# Variants of a minibinder against a Streptomyces SseB domain protein

The target is an SseB protein N-terminal domain-containing protein from Streptomyces.

Target sequence: MHARELRAMAELGEFRRSRVLLPMGATPGADGTEAPLTVDLGGVRWILAFSGEPALARFALARGEAGRAWPYRGVWGAALLDAAVPTVTAATGMPCGVLVDAADGARGLVLPPVTGVVPDAVAVDGPADGDAERERDGEERR

Starting binder sequence: SDEDFKDGIISLSVDGPKYGILINFEINPKTKKKRARVIQEGEDTEEARRVLRLLKRIGEEIFEYVISLNQ

Folding the sequences together gives this model.
């Protein structure tokens, strides 16, 4: 139990402290800003992120786009989870998660929009509907 | 029949203070049979059960997406 929990916490923590590549999709962002490449699966919008250029290249190959250069930015994993995810949810009204290295099978990482992974305000199991009787942090003096 | 269920594996996990859930999605590359294996630890609360159902639903769709990338 402890070993599994430590490994899972280490993976999230290590992701948060790492830089990942964030390809920019063909879908235009608001006001000419770049928008991250996403895919919608299971009612969730997933930002596609890559641990390095080889992982992005494998993804491009899998999509039949290996001869195309994709623009991308380097971002910290923490910024992706704490800022980009809420921005996507605010813009779309959809829960938003992150798929890391999607073309790499078991070596990839799935970061779903749940508490402990994304900010509580945009987590599907956050305090709004699933736990409202607690009134949380803003008013817990009850 | 075979023990080749390793290719195409996708894992989803949530580790919280009260419970942990791990789901492994696997495919046999010869027969194309699919399976999901669930490991759940900690408290069996309604909250934990809701998260498990969510992870199964989204995991199935992610699994199909990842399989499509490997074809």
């Amino acid at each position: 139990m402890h070993a599994r929990e430590l490994r899972a916490m280490a993976e999230l923590g290590e992701f948060r402290r790492s830089r990942v590549l964030l390809p920019m999709g063909a879908t235009p962002g608001a006001d000419g800003t770049e928008a991250p490449l996403t895919v919608d699966l299971g009612g969730v919008r997933w930002i596609l992120a890559f641990s390095g250029e080889p992982a992005l290249a494998r993804f491009a190959l899998a999509r039949g786009e290996a001869g195309r250069a994709w623009p991308y930015r380097g971002v910290w994993g923490a910024a992706l989870l704490d800022a980009a995810v809420p921005t996507v949810t605010a813009a779309t009204g959809m829960p938003c998660g992150v798929l890391v290295d999607a073309a790499d099978g078991a070596r990839g990482l799935v970061l779903p929009p749940v508490t402990g992974v994304v900010p509580d305000a945009v987590a599907v199991d956050g305090p709004a509907d699933g736990d409202a009787e607690r009134e949380r942090d803003g008013e817990e003096r009850r | 029949s075979d023990e080749d269920f390793k290719d195409g594996i996708i894992s989803l996990s949530v580790d919280g203070p009260k419970y942990g859930i791990l789901i492994n999605f696997e495919i046999n590359p010869k027969t194309k049979k699919k399976r999901a294996r669930v490991i759940q630890e900690g408290e069996d609360t309604e909250e934990a059960r809701r998260v498990l159902r969510l992870l199964k639903r989204i995991g199935e769709e992610i699994f199909e997406y990842v399989i499509s990338l490997n074809q």

All structures and binding effects described here are computed rather than measured, and would need confirmation by experiment.

## I10Y

If the starting binder is given I10Y, it will likely bind the target worse. Ile10, on the binder's first strand, only grazes target Gly105 and Val110, whereas tyrosine rests against Val110. Elsewhere, binder Tyr19 gains a hydrogen bond to target Asp125, and binder Glu47 no longer lies near that like charge. These seemingly helpful changes do not explain the loss. The starting design remains the parent, the best design so far, on which each new mutation is made.

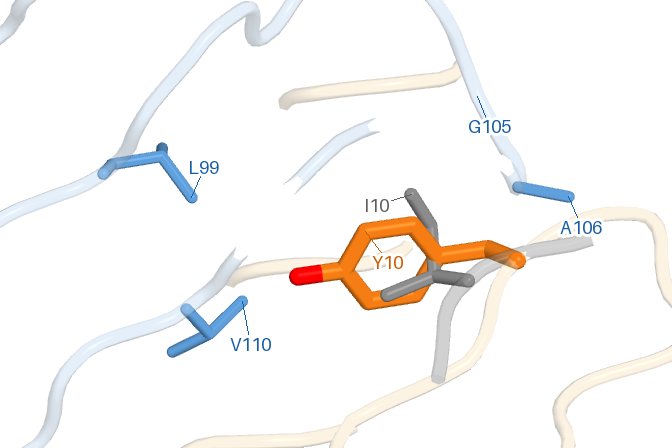
I10Y, with the old side chain in gray, the new one in orange, and target Leu99, Gly105, Ala106 and Val110 in blue. In every panel, a dashed line is a polar contact in that particular model; a bond that most other predictions lack is treated as absent in the text.

## I9H

With I9H in place, predicted binding is about the same as for the parent. This binder loop residue makes a backbone-to-backbone hydrogen bond with target Ala106, and histidine preserves it. A main-chain contact plausibly asks little of the side chain. Ile9 stays.

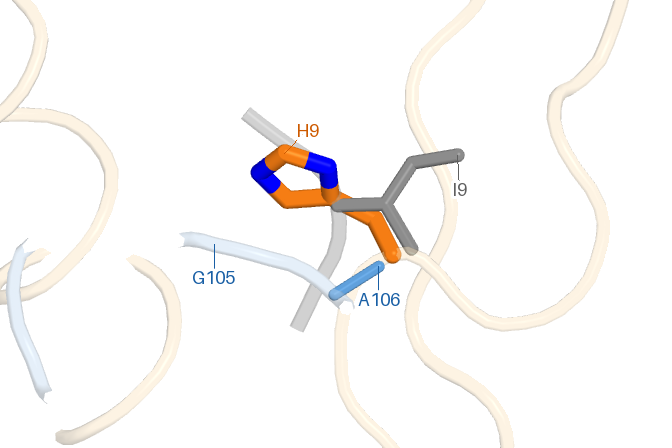
I9H beside target Gly105 and Ala106.

## Y65R

The expected effect of Y65R on affinity is severely detrimental. In the parent, Tyr65 extends from the binder's helix onto target Val39 and Leu41. The mutant cannot be placed reliably on the target, so its contacts are unknown. A flexible, charged side chain is presumably a poor substitute for a ring on this nonpolar surface, and the mutation is dropped.

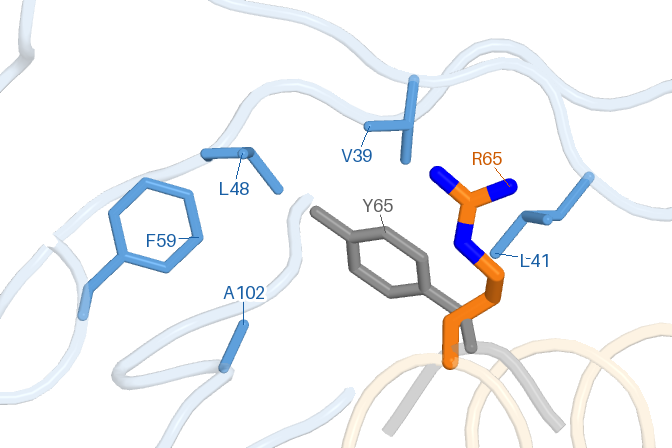
Y65R with target Val39, Leu41, Leu48, Phe59 and Ala102.

## L54Y

Given L54Y, the binder will likely bind the target better. Leucine and tyrosine at this helix position both lie against target Val124, though the broader ring may cover it more fully. Elsewhere, binder Asp15 meets target Met9 and approaches the like-charged Glu5, while binder Glu61 loses its hydrogen bond to the backbone of target Gly42. These mixed shifts leave the source of the gain uncertain. This mutant becomes the parent.

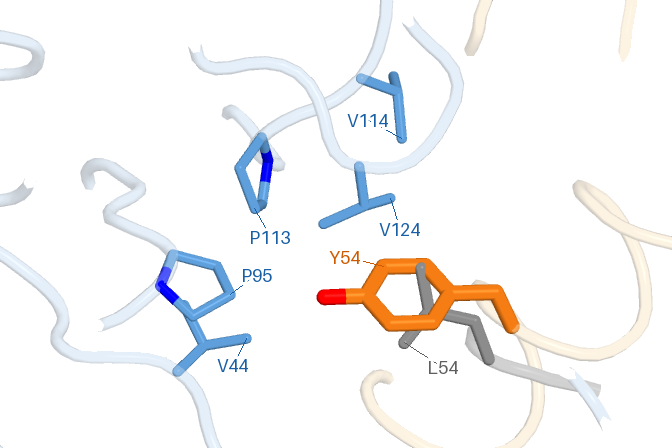
L54Y with target Val44, Pro113, Val114 and Val124.

## Y65L

With Y65L in place, modelled binding is far weaker than for the parent. Binder Tyr65 now contacts target Val39, Leu41 and Leu99, but the leucine mutant yields no dependable bound arrangement. Since leucine is nonpolar, hydrophobic character alone appears insufficient here. Tyrosine is retained.

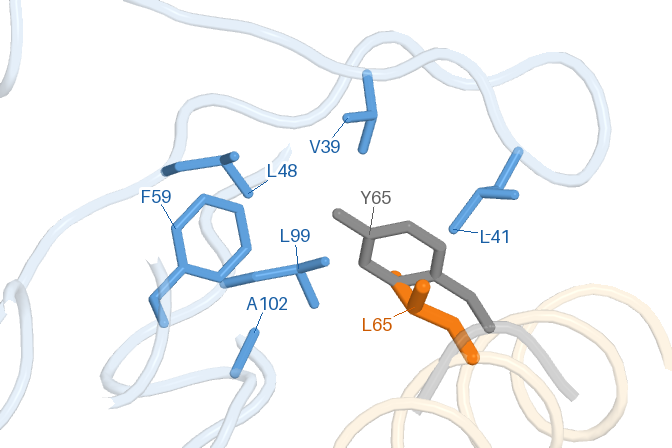
Y65L among target Val39, Leu41, Phe59 and Leu99.

## R50M

No effect on affinity is expected from R50M. Arg50, in the binder's helix, has no lasting partner on the target, while methionine leans against target Asp125. A nonpolar side chain probably gains little from touching a charged loop residue. The parent is unchanged.

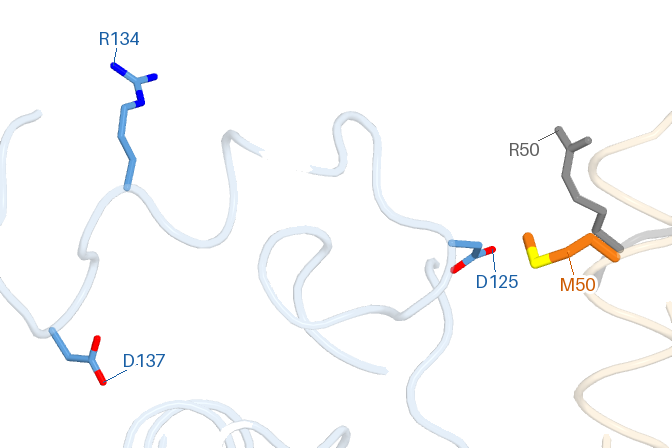
R50M with target Asp125, Arg134 and Asp137.

## Y65I

If the binder receives Y65I, it will likely bind much worse. Where tyrosine covers target Val39, Leu41 and Leu99, isoleucine leaves the binder without a trustworthy placement. Together with the arginine and leucine mutants, this suggests that the patch needs the reach and flat face of a ring, although the role of the hydroxyl is untested. Tyr65 stays.

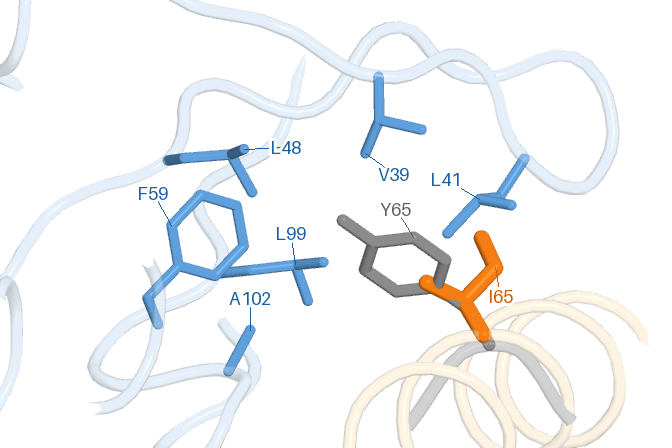
Y65I laid onto the parent's pose, with target Val39, Leu41, Phe59 and Leu99.

## L55M

With L55M in place, computed binding is weaker than for the parent. Leu55 of the binder's helix sits against target Pro112, whereas methionine holds no consistent contact. Branched leucine probably fits the proline ring better than a linear, more mobile chain does. The mutation is set aside.

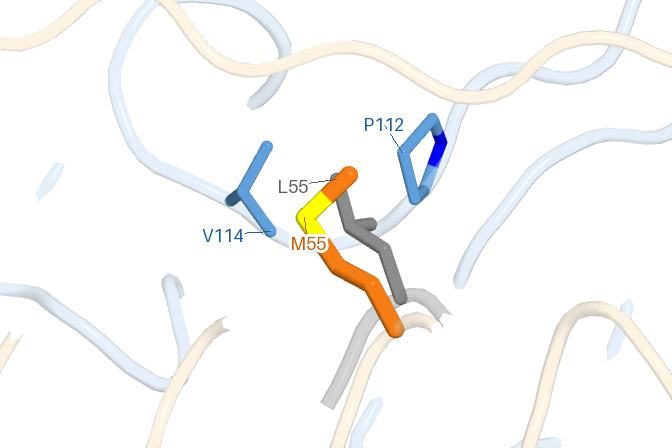
L55M beside target Pro112 and Val114.

## E41N

The predicted effect of E41N on affinity is negligible. Glu41, in a binder loop, touches and hydrogen-bonds to target His2, but also lies near the negative charge of target Glu5. Asparagine gives up His2 and only brushes Glu5, and binder Asp15 is no longer close to Glu5. The lost bond and the relieved repulsion may cancel. Glu41 is kept.

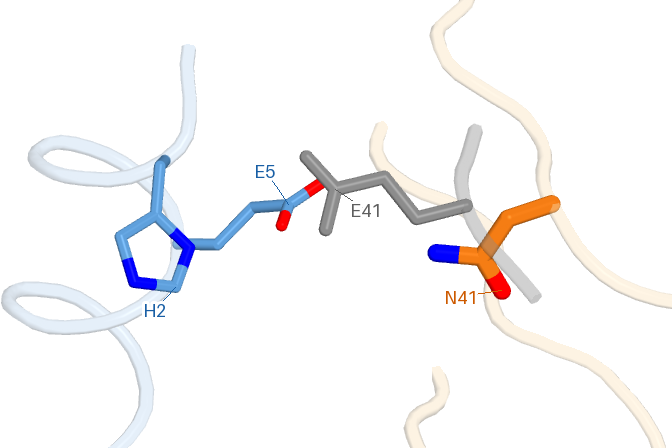
E41N beside target His2 and Glu5.

## L69Y

A binder carrying L69Y will likely bind far worse. Leu69, near the end of the binder's helix, nestles among target Phe59, Ala62, Arg63, Ala102 and Ala103. Tyrosine keeps these neighbors except Ala102, and binder Asp15 parts from target Glu5. The contacts change little for so large a loss, but the ring may be too bulky to seat as leucine does. The parent stands.

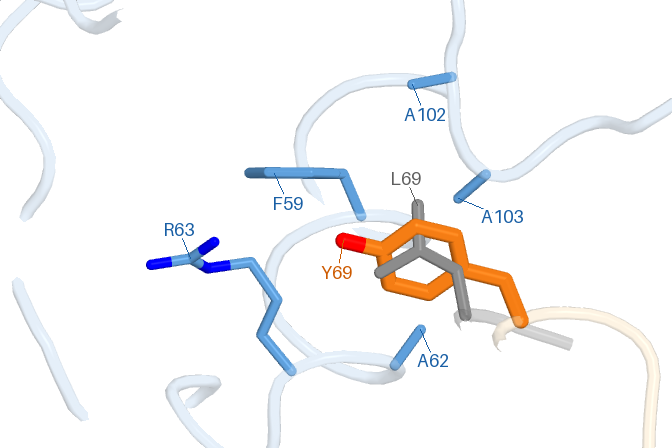
L69Y among target Phe59, Ala62, Arg63, Ala102 and Ala103.

## L12E

With L12E in place, predicted binding is much weaker than for the parent. Binder Leu12, on the first strand, presses against target Val110, while the glutamate mutant has no reliably modelled position on the target. Stripping water from a carboxylate to set it against valine is costly, which may account for the result. Leucine stays.

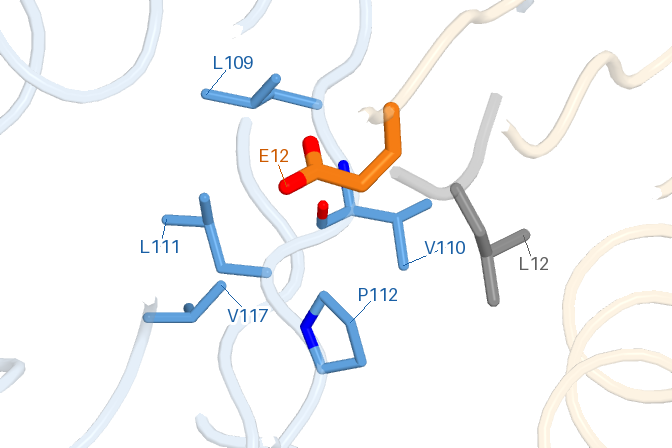
Binder mutation L12E with target Leu109, Val110, Leu111, Pro112 and Val117.

## R50K

R50K is expected to leave affinity unchanged. The exchange preserves the positive charge on the binder's helix, and neither arginine nor lysine engages the target persistently. There seems to be little to gain or lose, and the mutation is not carried forward.

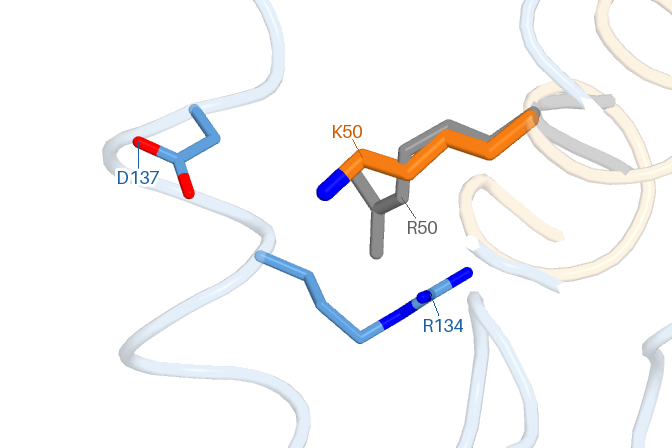
R50K with target Arg134 and Asp137.

## E47N

If the binder is given E47N, it will likely bind no differently. Glu47 in its helix lies near the like-charged target Asp125, which neutral asparagine merely skims. Binder Asp15 also leaves the vicinity of target Glu5, and binder Leu22 loses contact with target Arg4. Either the repulsions are weak or the lost contact may offset their removal. The parent keeps Glu47.

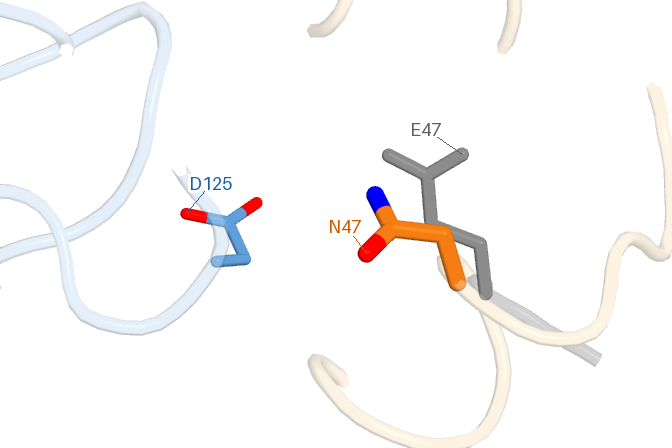
E47N beside target Asp125.

## R53K

With R53K in place, modelled binding roughly matches that of the parent. Neither side chain at this helix position forms a stable contact with the target, which probably explains the tolerance. Binder Asp15 again separates from target Glu5 without evident benefit. Arg53 is retained.

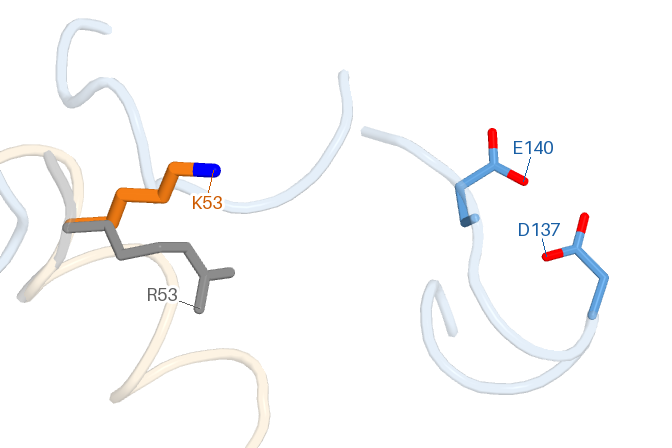
R53K with target Asp137 and Glu140.

## R50V

No change in affinity is predicted for R50V. Valine, like the parent's arginine, finds no regular partner on the target. Arginine, methionine, lysine and valine all fare alike, so this helix position appears to contribute little to recognition. The parent remains the L54Y mutant.

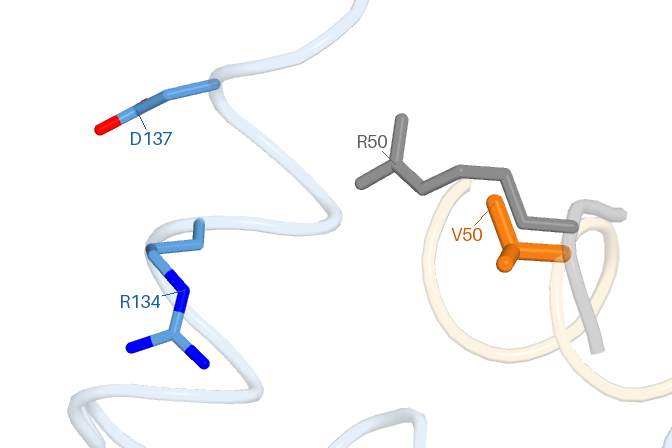
R50V with target Arg134 and Asp137.

## L22R

Given L22R, the binder will likely bind the target better. Leu22, on its second strand, lies against target Arg4. Arginine gives up that contact and sits near target Arg7, a pairing of like charges that does not explain the gain. One possibility is that a polar side chain better suits the charged surface of this target helix. The L22R/L54Y mutant becomes the parent.

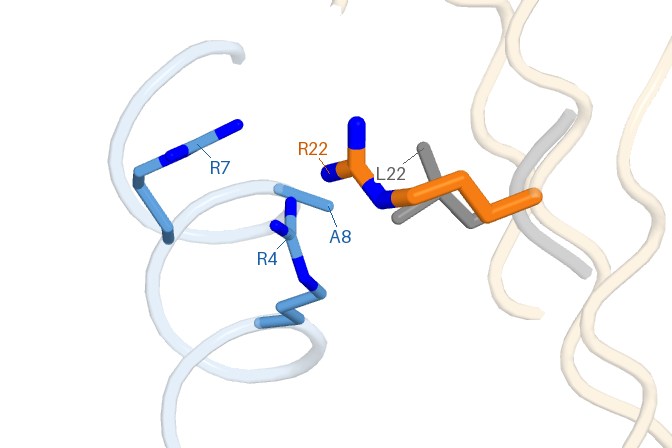
L22R with target Arg4, Arg7 and Ala8.

## R22M

With R22M in place, computed binding is weaker than for the new parent. Methionine removes the like-charge pairing with target Arg7 and restores contact with target Arg4, while binder Ile58 gains contact with target Gly42. Again the contacts do not account for the outcome, but leucine and methionine both trail arginine, consistent with a preference for a polar or charged residue. Arg22 stays.

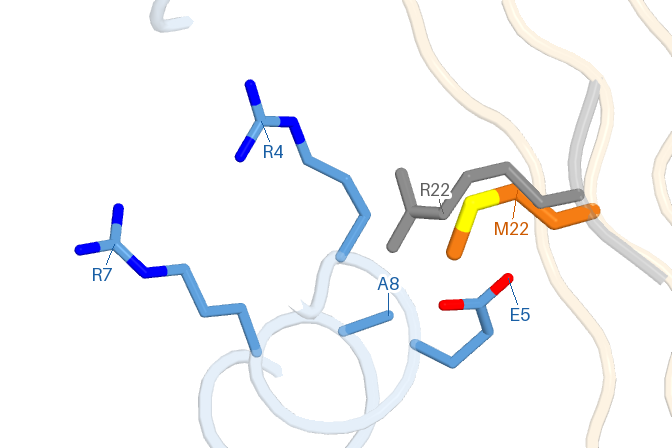
R22M with target Arg4, Glu5, Arg7 and Ala8.

## D15I

The expected effect of D15I on affinity is strongly beneficial. Asp15, on the binder's first strand, touches target Met9. Isoleucine instead settles among target Leu12, Leu109 and Leu111, and its backbone hydrogen-bonds to that of target Val110.

Along the same strand, binder Ser11 gains hydrogen bonds to the backbone of target Gly105 and Ala106, and binder Leu12 reaches target Gly108. In the helix, binder Glu61 no longer rests against target Gly42. Isoleucine is nonpolar and favors strand geometry, so it plausibly both fills the leucine cluster and helps the binder and target strands pair. The mutation is kept.

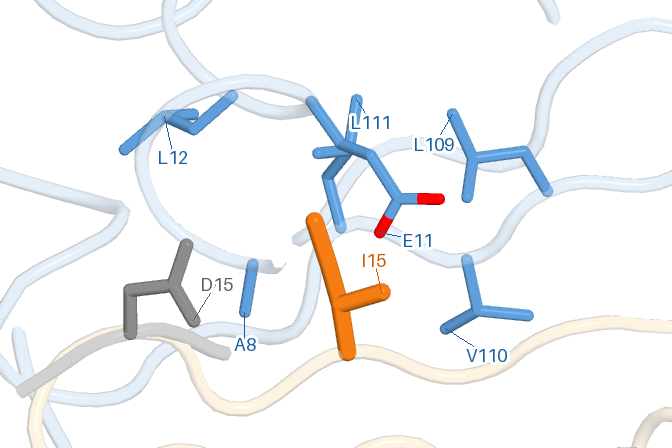
D15I, with the old binder laid onto the new pose, beside target Leu12, Leu109, Val110 and Leu111.

## D15I/L22R/L54Y

The best design overall carries D15I/L22R/L54Y and is predicted to bind far better than the start, with a confidently modelled interface.

Final binder sequence: SDEDFKDGIISLSVIGPKYGIRINFEINPKTKKKRARVIQEGEDTEEARRVLRYLKRIGEEIFEYVISLNQ

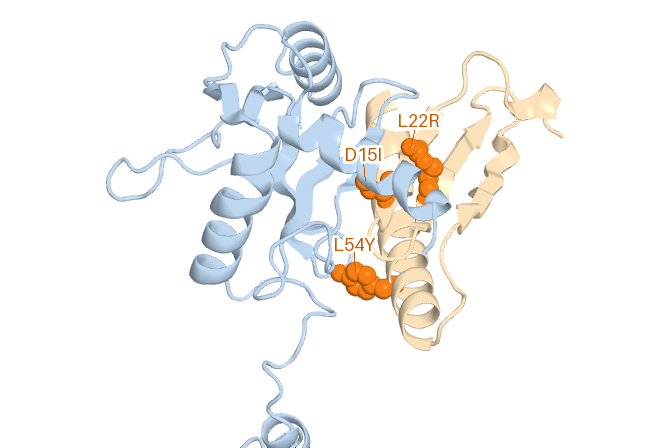
The whole final complex, with the target in pale blue, the binder in pale orange and the side chains of D15I/L22R/L54Y as orange spheres.

## What the target wants from a binder

The predictions favor a binder strand that pairs with the target's backbone and presents nonpolar side chains. In the final complex, binder Ser11, Ser13 and Ile15 make main-chain hydrogen bonds along target Gly105, Gly108 and Val110. Binder Leu12 and Val14 lie against Val110, and Ile15 occupies the target's leucine cluster. Acidic residues at binder positions 12 and 15 are disfavored.

On the binder's helix, the predictions favor hydrophobic side chains of particular shapes. Position 65 prefers tyrosine over target Val39, Leu41 and Leu99, and arginine, leucine and isoleucine are all to be avoided there. Position 54 also prefers tyrosine, against target Val114 and Val124. Leucine, however, does better than tyrosine at position 69, beside target Phe59 and Ala102, and better than methionine at position 55, on target Pro112. Binder Ile58 and Ile62 both contact target Trp46, though no substitutes are tested.

Arginine is favored over leucine or methionine at binder position 22, and in the final complex it forms a salt bridge with target Glu11. The substitutions tried at binder positions 9, 41, 47, 50 and 53 make little predicted difference. Modelled affinity appears to rest mainly on the paired strand and on nonpolar side chains matched in size and shape to each patch of the target.